# Mutational analysis of a minibinder against Thermodesulfobium acylphosphatase

Target acylphosphatase: MTLYAKVIGKVQGVYFRAFTQKIARELDLRGTVRNLSDGSVEVVAVGEEEKINKLIKELKKGSPGSKVIDIEIKKDKHDLDFEDFKIVY

Starting 90-residue minibinder: MLSLAEAEDLLARYGFTEISEDDVDVVIIEKKYGLDAGQVYRKGNYYALIAAFEDPDSSDPNDLLFYLLIFYVDGDEIELVKAYKLPRPQ

Predicted starting complex, target first:
């Protein structure tokens, strides 16, 4: 299963990408996280649906300095091919 | 070891000024070294980034490691000059 998430709020400059990478790796998820030019954070995560749902819950909590206002979520049954979970630029 | 607040105060005393984390050179540095920088500062050709890394010895996503990283940038050349480990911010 592939998650496409757009995290909206005070989520840039607050170490949200490192927080997301750590959670995703602990959940054995692969994919990417990056800052978008509109101030949001994009998360693409591939793995088991149960683990993806846990990631969504942690993203809603956010990093200590963040304020998550909304998350736009799209799920796809097809698995994209990623080897690791990386911060992209 | 300096606290985060002491590190920021010292940077200000040395003439560093805070800049945007989406600065073009900052993004280039982040990409080259795989960083997540929160506060970023500049003095001339020097860039000071406070960056977070995962802690390989902890499973807690809130147990990030924080470093003050000093880079020298000259045209296309980027050099990591110094790294200081910081305590976790509050």
């Amino acid at each position: 299963m592939t998650l496409y998430a757009k995290v909206i709020g005070k989520v840039q400059g607050v170490y949200f990408r490192a927080f997301t990478q750590k959670i995703a790796r602990e959940l054995d998820l692969r994919g990417t996280v990056r800052n978008l030019s509109d101030g949001s954070v994009e998360v693409v995560a591939v793995g088991e649906e149960e683990k993806i749902n846990k990631l969504i819950k942690e993203l809603k909590k956010g990093s200590p300095g963040s304020k998550v206002i909304d998350i736009e979520i799209k799920k796809d049954k097809h698995d994209l091919d990623f080897e690791d979970f990386k911060i992209v630029y | 070891m300096l606290s985060l607040a002491e590190a920021e105060d010292l940077l200000a005393r040395y003439g560093f000024t805070e800049i945007s984390e989406d600065d073009v050179d900052v993004v280039i540095i982040e990409k080259k070294y795989g960083l997540d920088a929160g506060q970023v500062y500049r003095k001339g050709n020097y860039y000071a980034l406070i960056a977070a890394f995962e802690d390989p010895d902890s499973s807690d996503p809130n147990d990030l490691l924080f470093y003050l990283l000093i880079f020298y940038v000259d045209g296309d050349e980027i050099e990591l000059v110094k790294a200081y480990k910081l305590p976790r911010p509050q």

The site comprised the target's Q12–Y15 loop, the following helix carrying R17, A18, K22 and R25, and the C-terminal Y89. All structures and binding outcomes here were predicted by computation, and none was measured. Each mutant was built on, and compared with, the best design so far (the incumbent). Mutations always refer to the binder.

## 1. E21Q and E30K

Loop residue E21 touched target Q12 and hydrogen-bonded to the G13 backbone, while helical E30 formed a salt bridge with target R17 and contacted Y89. The pair sharply lowered predicted affinity, leaving no reliable pose. A lysine facing R17 may have turned attraction into repulsion.

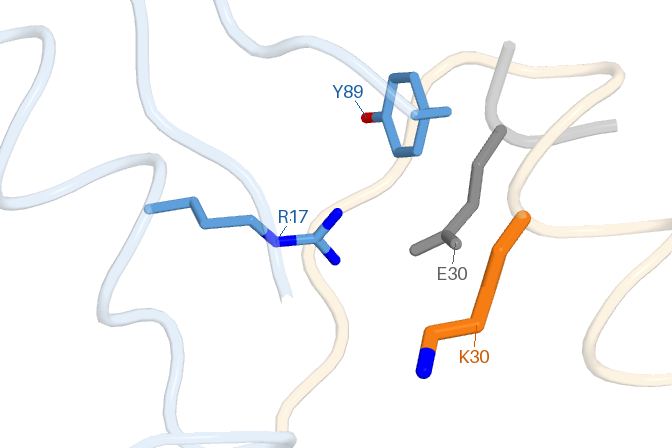
E30K beside target R17 and Y89, with the old side chain gray, the new one orange and target residues blue. Each close-up shows one of several predicted models, with close polar atoms joined by dashes; only those that persist from model to model count as bonds in the text.

## 2. G38Y and N62W

Strand residue G38 grazed target G13 and Y15, and loop residue N62 grazed target F19 and P64. Once both were replaced, the modelled interaction was severely undermined. No credible complex emerged, perhaps because one or both rings lacked room.

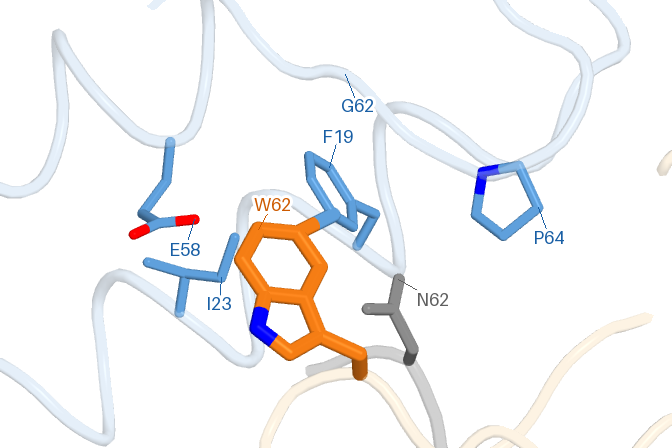
N62W near target F19, I23 and P64.

## 3. E21L and D36E

E21 lay against the target loop. D36, on the first strand, packed against target Y15, R17 and A18, hydrogen-bonded to the backbone of the latter two, and paired with R17's charge. Versus the incumbent, this mutant was predicted to bind far worse, with no dependable pose. Glutamate kept the charge, but its extra methylene may have misplaced the carboxylate.

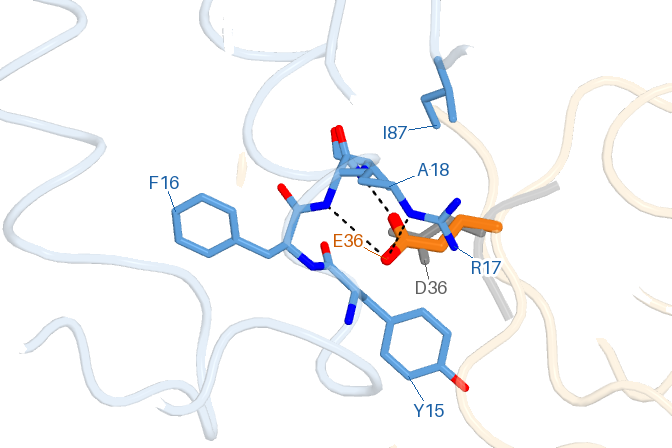
D36E beside target Y15, F16, R17 and A18.

## 4. E54F and F66Y

On neighbouring strands, E54 touched target K22 and formed a salt bridge with R25, while F66 rested on target Y15. Together the mutations raised predicted affinity and were carried forward.

F54 lay against target Q21, K22 and R25, and Y66 stayed on Y15. Binder D36 gained a hydrogen bond to the target F16 backbone, and a salt bridge from binder D63 to target K22 replaced two backbone hydrogen bonds. Ring packing along the target's long side chains may have helped, although neither mutation was tested alone.

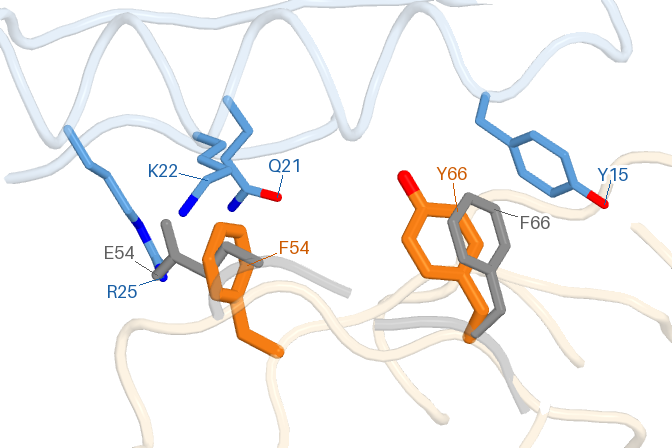
E54F and F66Y with target Y15, Q21, K22 and R25, the old binder laid onto the new pose.

## 5. E21A and D36A

E21 now only brushed target Q12 and G13, whereas D36 bonded to the backbone of target F16, R17 and A18. With both shortened to alanine, the computed interaction was greatly weakened and the pose became uncertain. Losing the carboxylate that capped the target helix was the likelier cause.

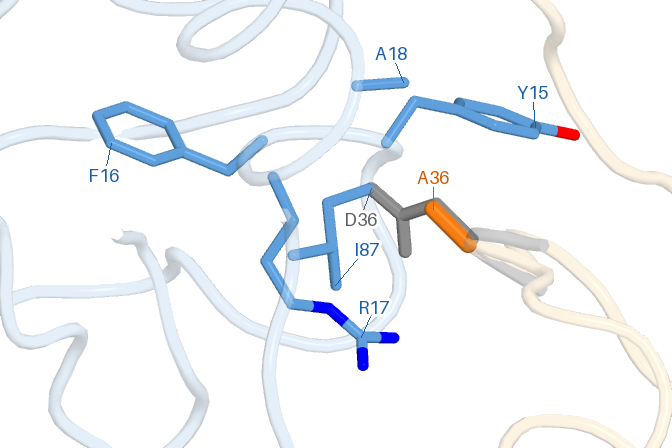
D36A beside target F16, R17 and A18.

## 6. E30Y, K31G, I50F and D63S

E30 and D63 formed salt bridges with target R17 and K22, respectively. K31 leaned on target Y89, and the I50 backbone bonded to target Y15. This mutant was expected to bind much worse than the incumbent and could not be placed reliably. It had shed both acids, and glycine may also have loosened the binder's helix.

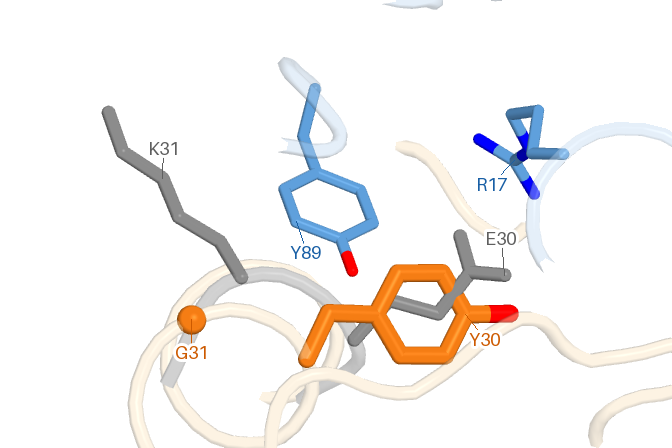
E30Y and K31G beside target R17 and Y89.

## 7. G38A and I50M

G38 made only glancing contact with target G13 and Y15, and strand residue I50 offered its backbone to Y15. These mutations raised predicted affinity substantially and entered the incumbent.

A38 packed against target G13 and Y15, while M50 hardly reached Y15. Binder N62 gained a backbone hydrogen bond to target K22, and binder P89 met target P64; the D63 salt bridge and D36's bond to target F16 disappeared. The methyl may have filled a small gap, but the contacts did not explain so large a gain.

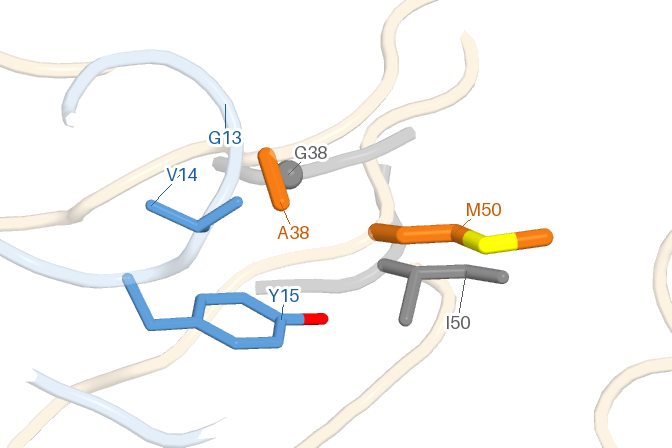
G38A and I50M beside target G13, V14 and Y15.

## 8. E18P, E21I, D22Q and L64I

Loop residues E18 and D22 had no lasting target contacts. E21 bonded to the target G13 backbone, and strand residue L64 touched target A18 and K22. Once all four were changed, the modelled interaction was strengthened, and this mutant became the incumbent.

I21 packed against target Q12, and Q22 hydrogen-bonded to Q12 and the target S37 backbone. I64 kept leucine's partners, P18 remained unengaged, and F54 traded target R25 for A18. Glutamine's longer reach plausibly extended the interface, though its share was not isolated.

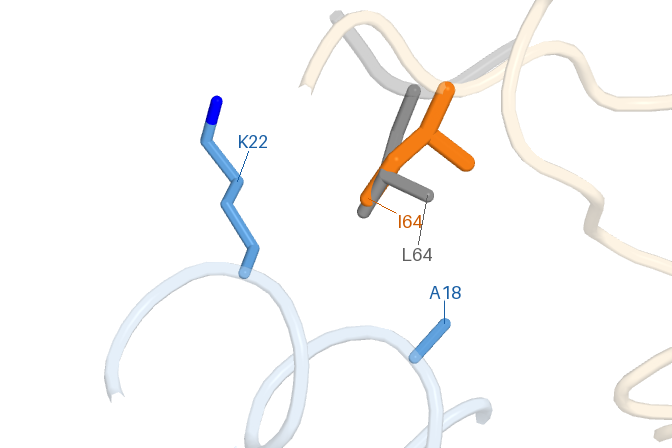
L64I beside target A18 and K22.

## 9. A38G and F54E

A38 sat against target G13 and Y15, and F54 against target A18, Q21 and K22. Versus the incumbent, this double reversion was predicted to bind about equally well, and it was not adopted. G38 only skimmed the target loop, but E54 recovered the salt bridge with target R25. The ion pair may have offset lost packing; neither A38 nor F54 appeared indispensable.

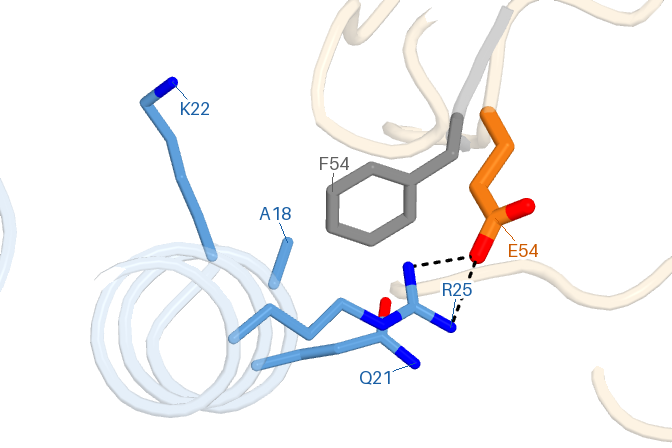
F54E beside target A18, Q21, K22 and R25.

## 10. Q22R, E30N, D36N and A52S

Q22 bonded to target Q12 and S37, E30 and D36 both paired with target R17, and strand residue A52 touched target Y15. The set cut predicted affinity drastically and yielded no trustworthy pose. Asparagine can hydrogen-bond, but neutralizing both acids probably left R17 poorly satisfied.

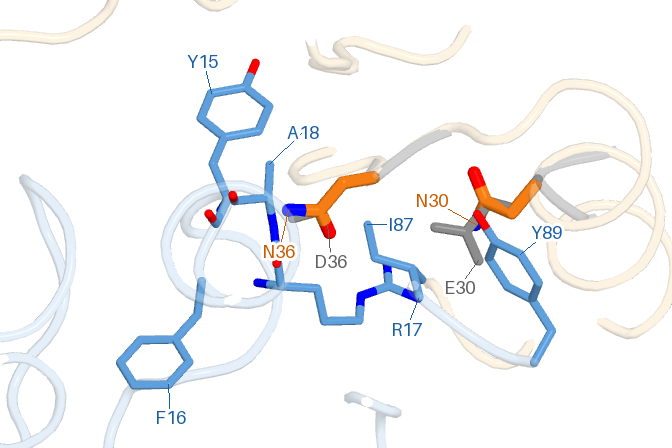
D36N and E30N near target R17, A18 and Y89, the mutant laid onto the earlier design's pose.

## 11. D36Q, A52R, I64T and Q90I

D36 capped the target helix, A52 touched target Y15, I64 covered target A18 and K22, and terminal Q90 grazed target P64. After these substitutions, the computed interaction was badly undermined, with no convincing placement. Losing the aspartate or crowding Y15 with arginine could each have been responsible.

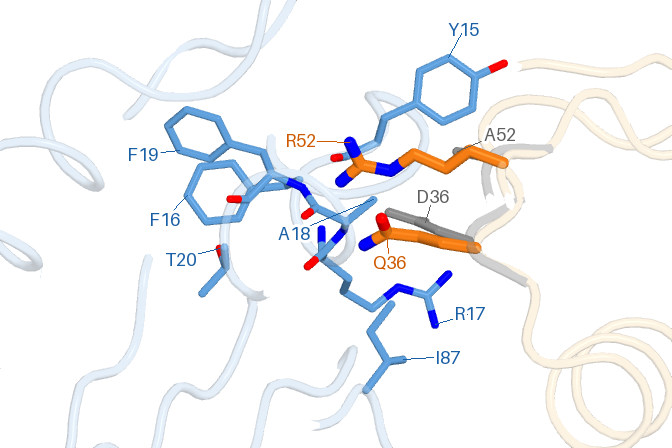
D36Q and A52R near target Y15, R17 and A18, the mutant laid onto the earlier design's pose.

## 12. E30D and F54H

E30 engaged target R17 and Y89, and F54 lay along the target helix. Against the incumbent, this mutant was predicted to bind far worse, although it retained a pose. D30 kept the salt bridge and Y89 packing but lost the backbone hydrogen bond to Y89. H54 merely brushed target R25, apparently supplying neither phenylalanine's packing nor glutamate's ion pair.

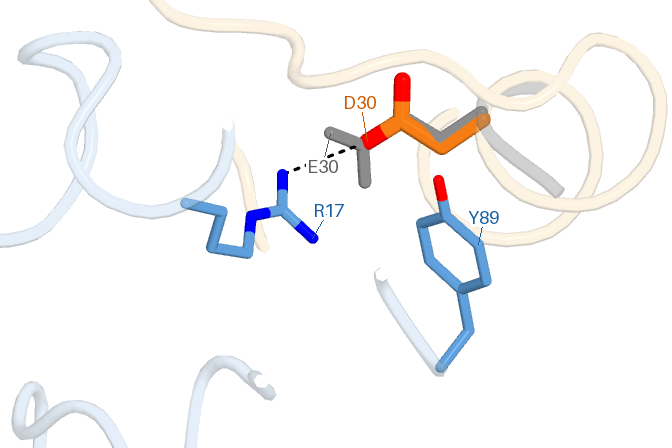
E30D beside target R17 and Y89.

## 13. E30F and A38L

E30 linked target R17 and Y89, while A38 nestled against target G13 and Y15. The pair steeply lowered predicted affinity, and no reliable complex formed. Phenylalanine could not form the salt bridge, and leucine may have overfilled a space suited to glycine or alanine.

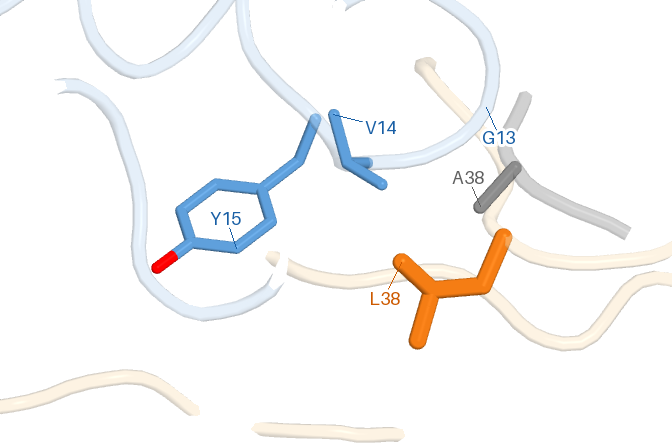
A38L beside target G13, V14 and Y15.

## 14. K31W, A37W, F54H and Y66L

K31 touched target Y89, strand residue A37 grazed target G13 and R17, F54 met the target helix, and Y66 rested on target Y15. With these mutations, the modelled interaction was greatly weakened and the pose unresolved. Crowding by the tryptophans or lost aromatic packing may have contributed.

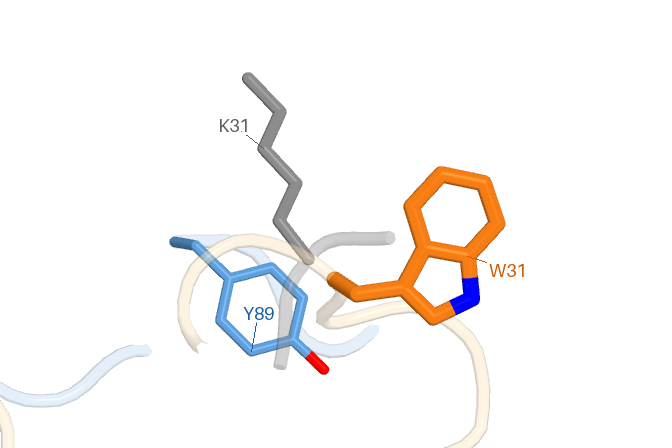
K31W beside target Y89, the mutant laid onto the earlier design's pose.

## 15. G34E, F54K, D60N and A83K

Loop residue G34 skimmed target Y89, and F54 touched target A18, Q21 and K22; D60 and A83 made no persistent contact. This mutant was expected to bind much worse than the incumbent and lacked a credible pose. Target K22 and R25 may have repelled K54, or the binder's loop may have needed glycine's flexibility.

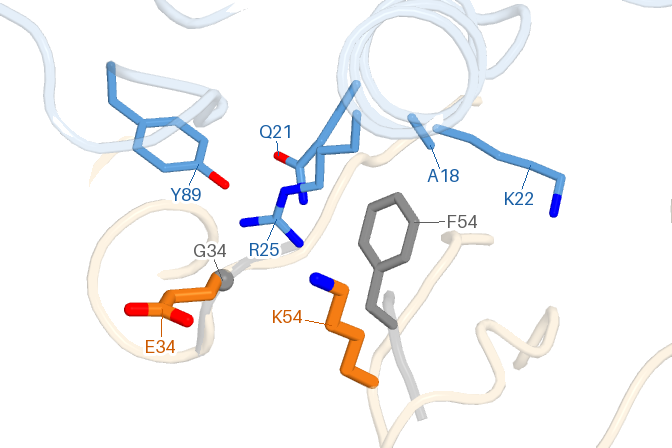
F54K and G34E near target K22, R25 and Y89, the mutant laid onto the earlier design's pose.

## 16. E30Q and A37M

E30 paired with target R17 and contacted Y89, while A37 lightly touched target G13 and R17. The mutations lowered predicted affinity. Q30 still packed against Y89, but lost its backbone bond there and offered R17 only a neutral hydrogen bond. New backbone bonds from M37 and M50 to target Y15 apparently did not compensate.

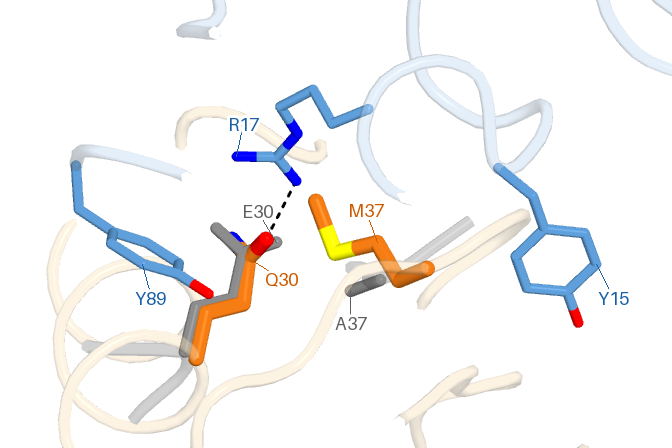
E30Q and A37M beside target Y15, R17 and Y89.

## 17. Q22H and V27F

Q22 bonded to target Q12 and S37, and helical V27 scarcely reached target Y89. Once both were replaced, the computed interaction was essentially preserved, and the incumbent was retained. H22 kept the Q12 bond but lost S37, while F27 packed against Y89, suggesting an even trade.

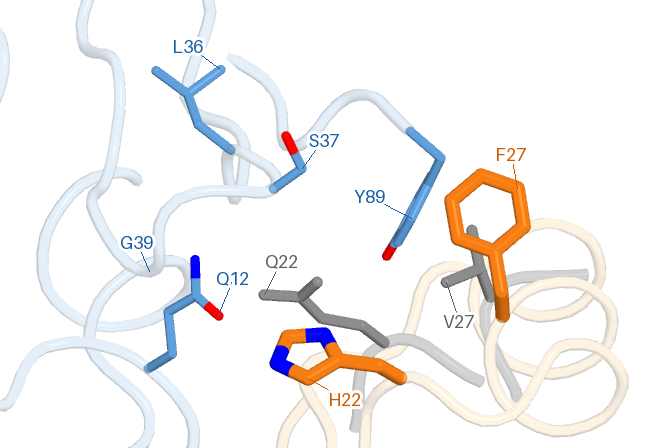
Q22H and V27F near target Q12, S37 and Y89.

## Final design and target preferences

Mutant 8 was best overall, with a confidently modelled interface and far better predicted binding than the starting design. It carried E18P, E21I, D22Q, G38A, I50M, E54F, L64I and F66Y.

Final sequence: MLSLAEAEDLLARYGFTPISIQDVDVVIIEKKYGLDAAQVYRKGNYYALMAAFFDPDSSDPNDILYYLLIFYVDGDEIELVKAYKLPRPQ

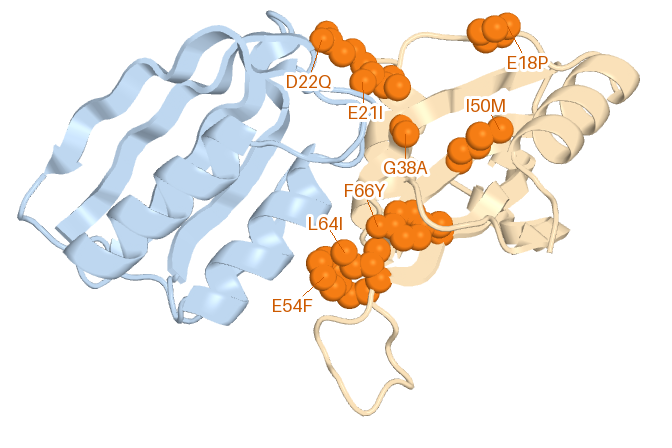
The final complex, with the target pale blue, the binder pale orange and side chains differing from the start as orange spheres.

The predictions favored two acids around target R17: binder E30, which also engaged target Y89, and D36, which capped the target helix. Every mutant altering either fared worse, even with charge retained, although each carried other mutations too.

Around target Y15, they favored small residues at binder positions 38 and 52 and an aromatic at 66, with M50 in the better designs. Along the target helix, position 54 accommodated phenylalanine for packing or glutamate for R25, and position 64 leucine or isoleucine. Near target Q12, isoleucine at 21 and a hydrogen-bonding glutamine or histidine at 22 suited the models. They argued against bulk at 38, lysine or histidine at 54, and any change of length or charge at 30 and 36.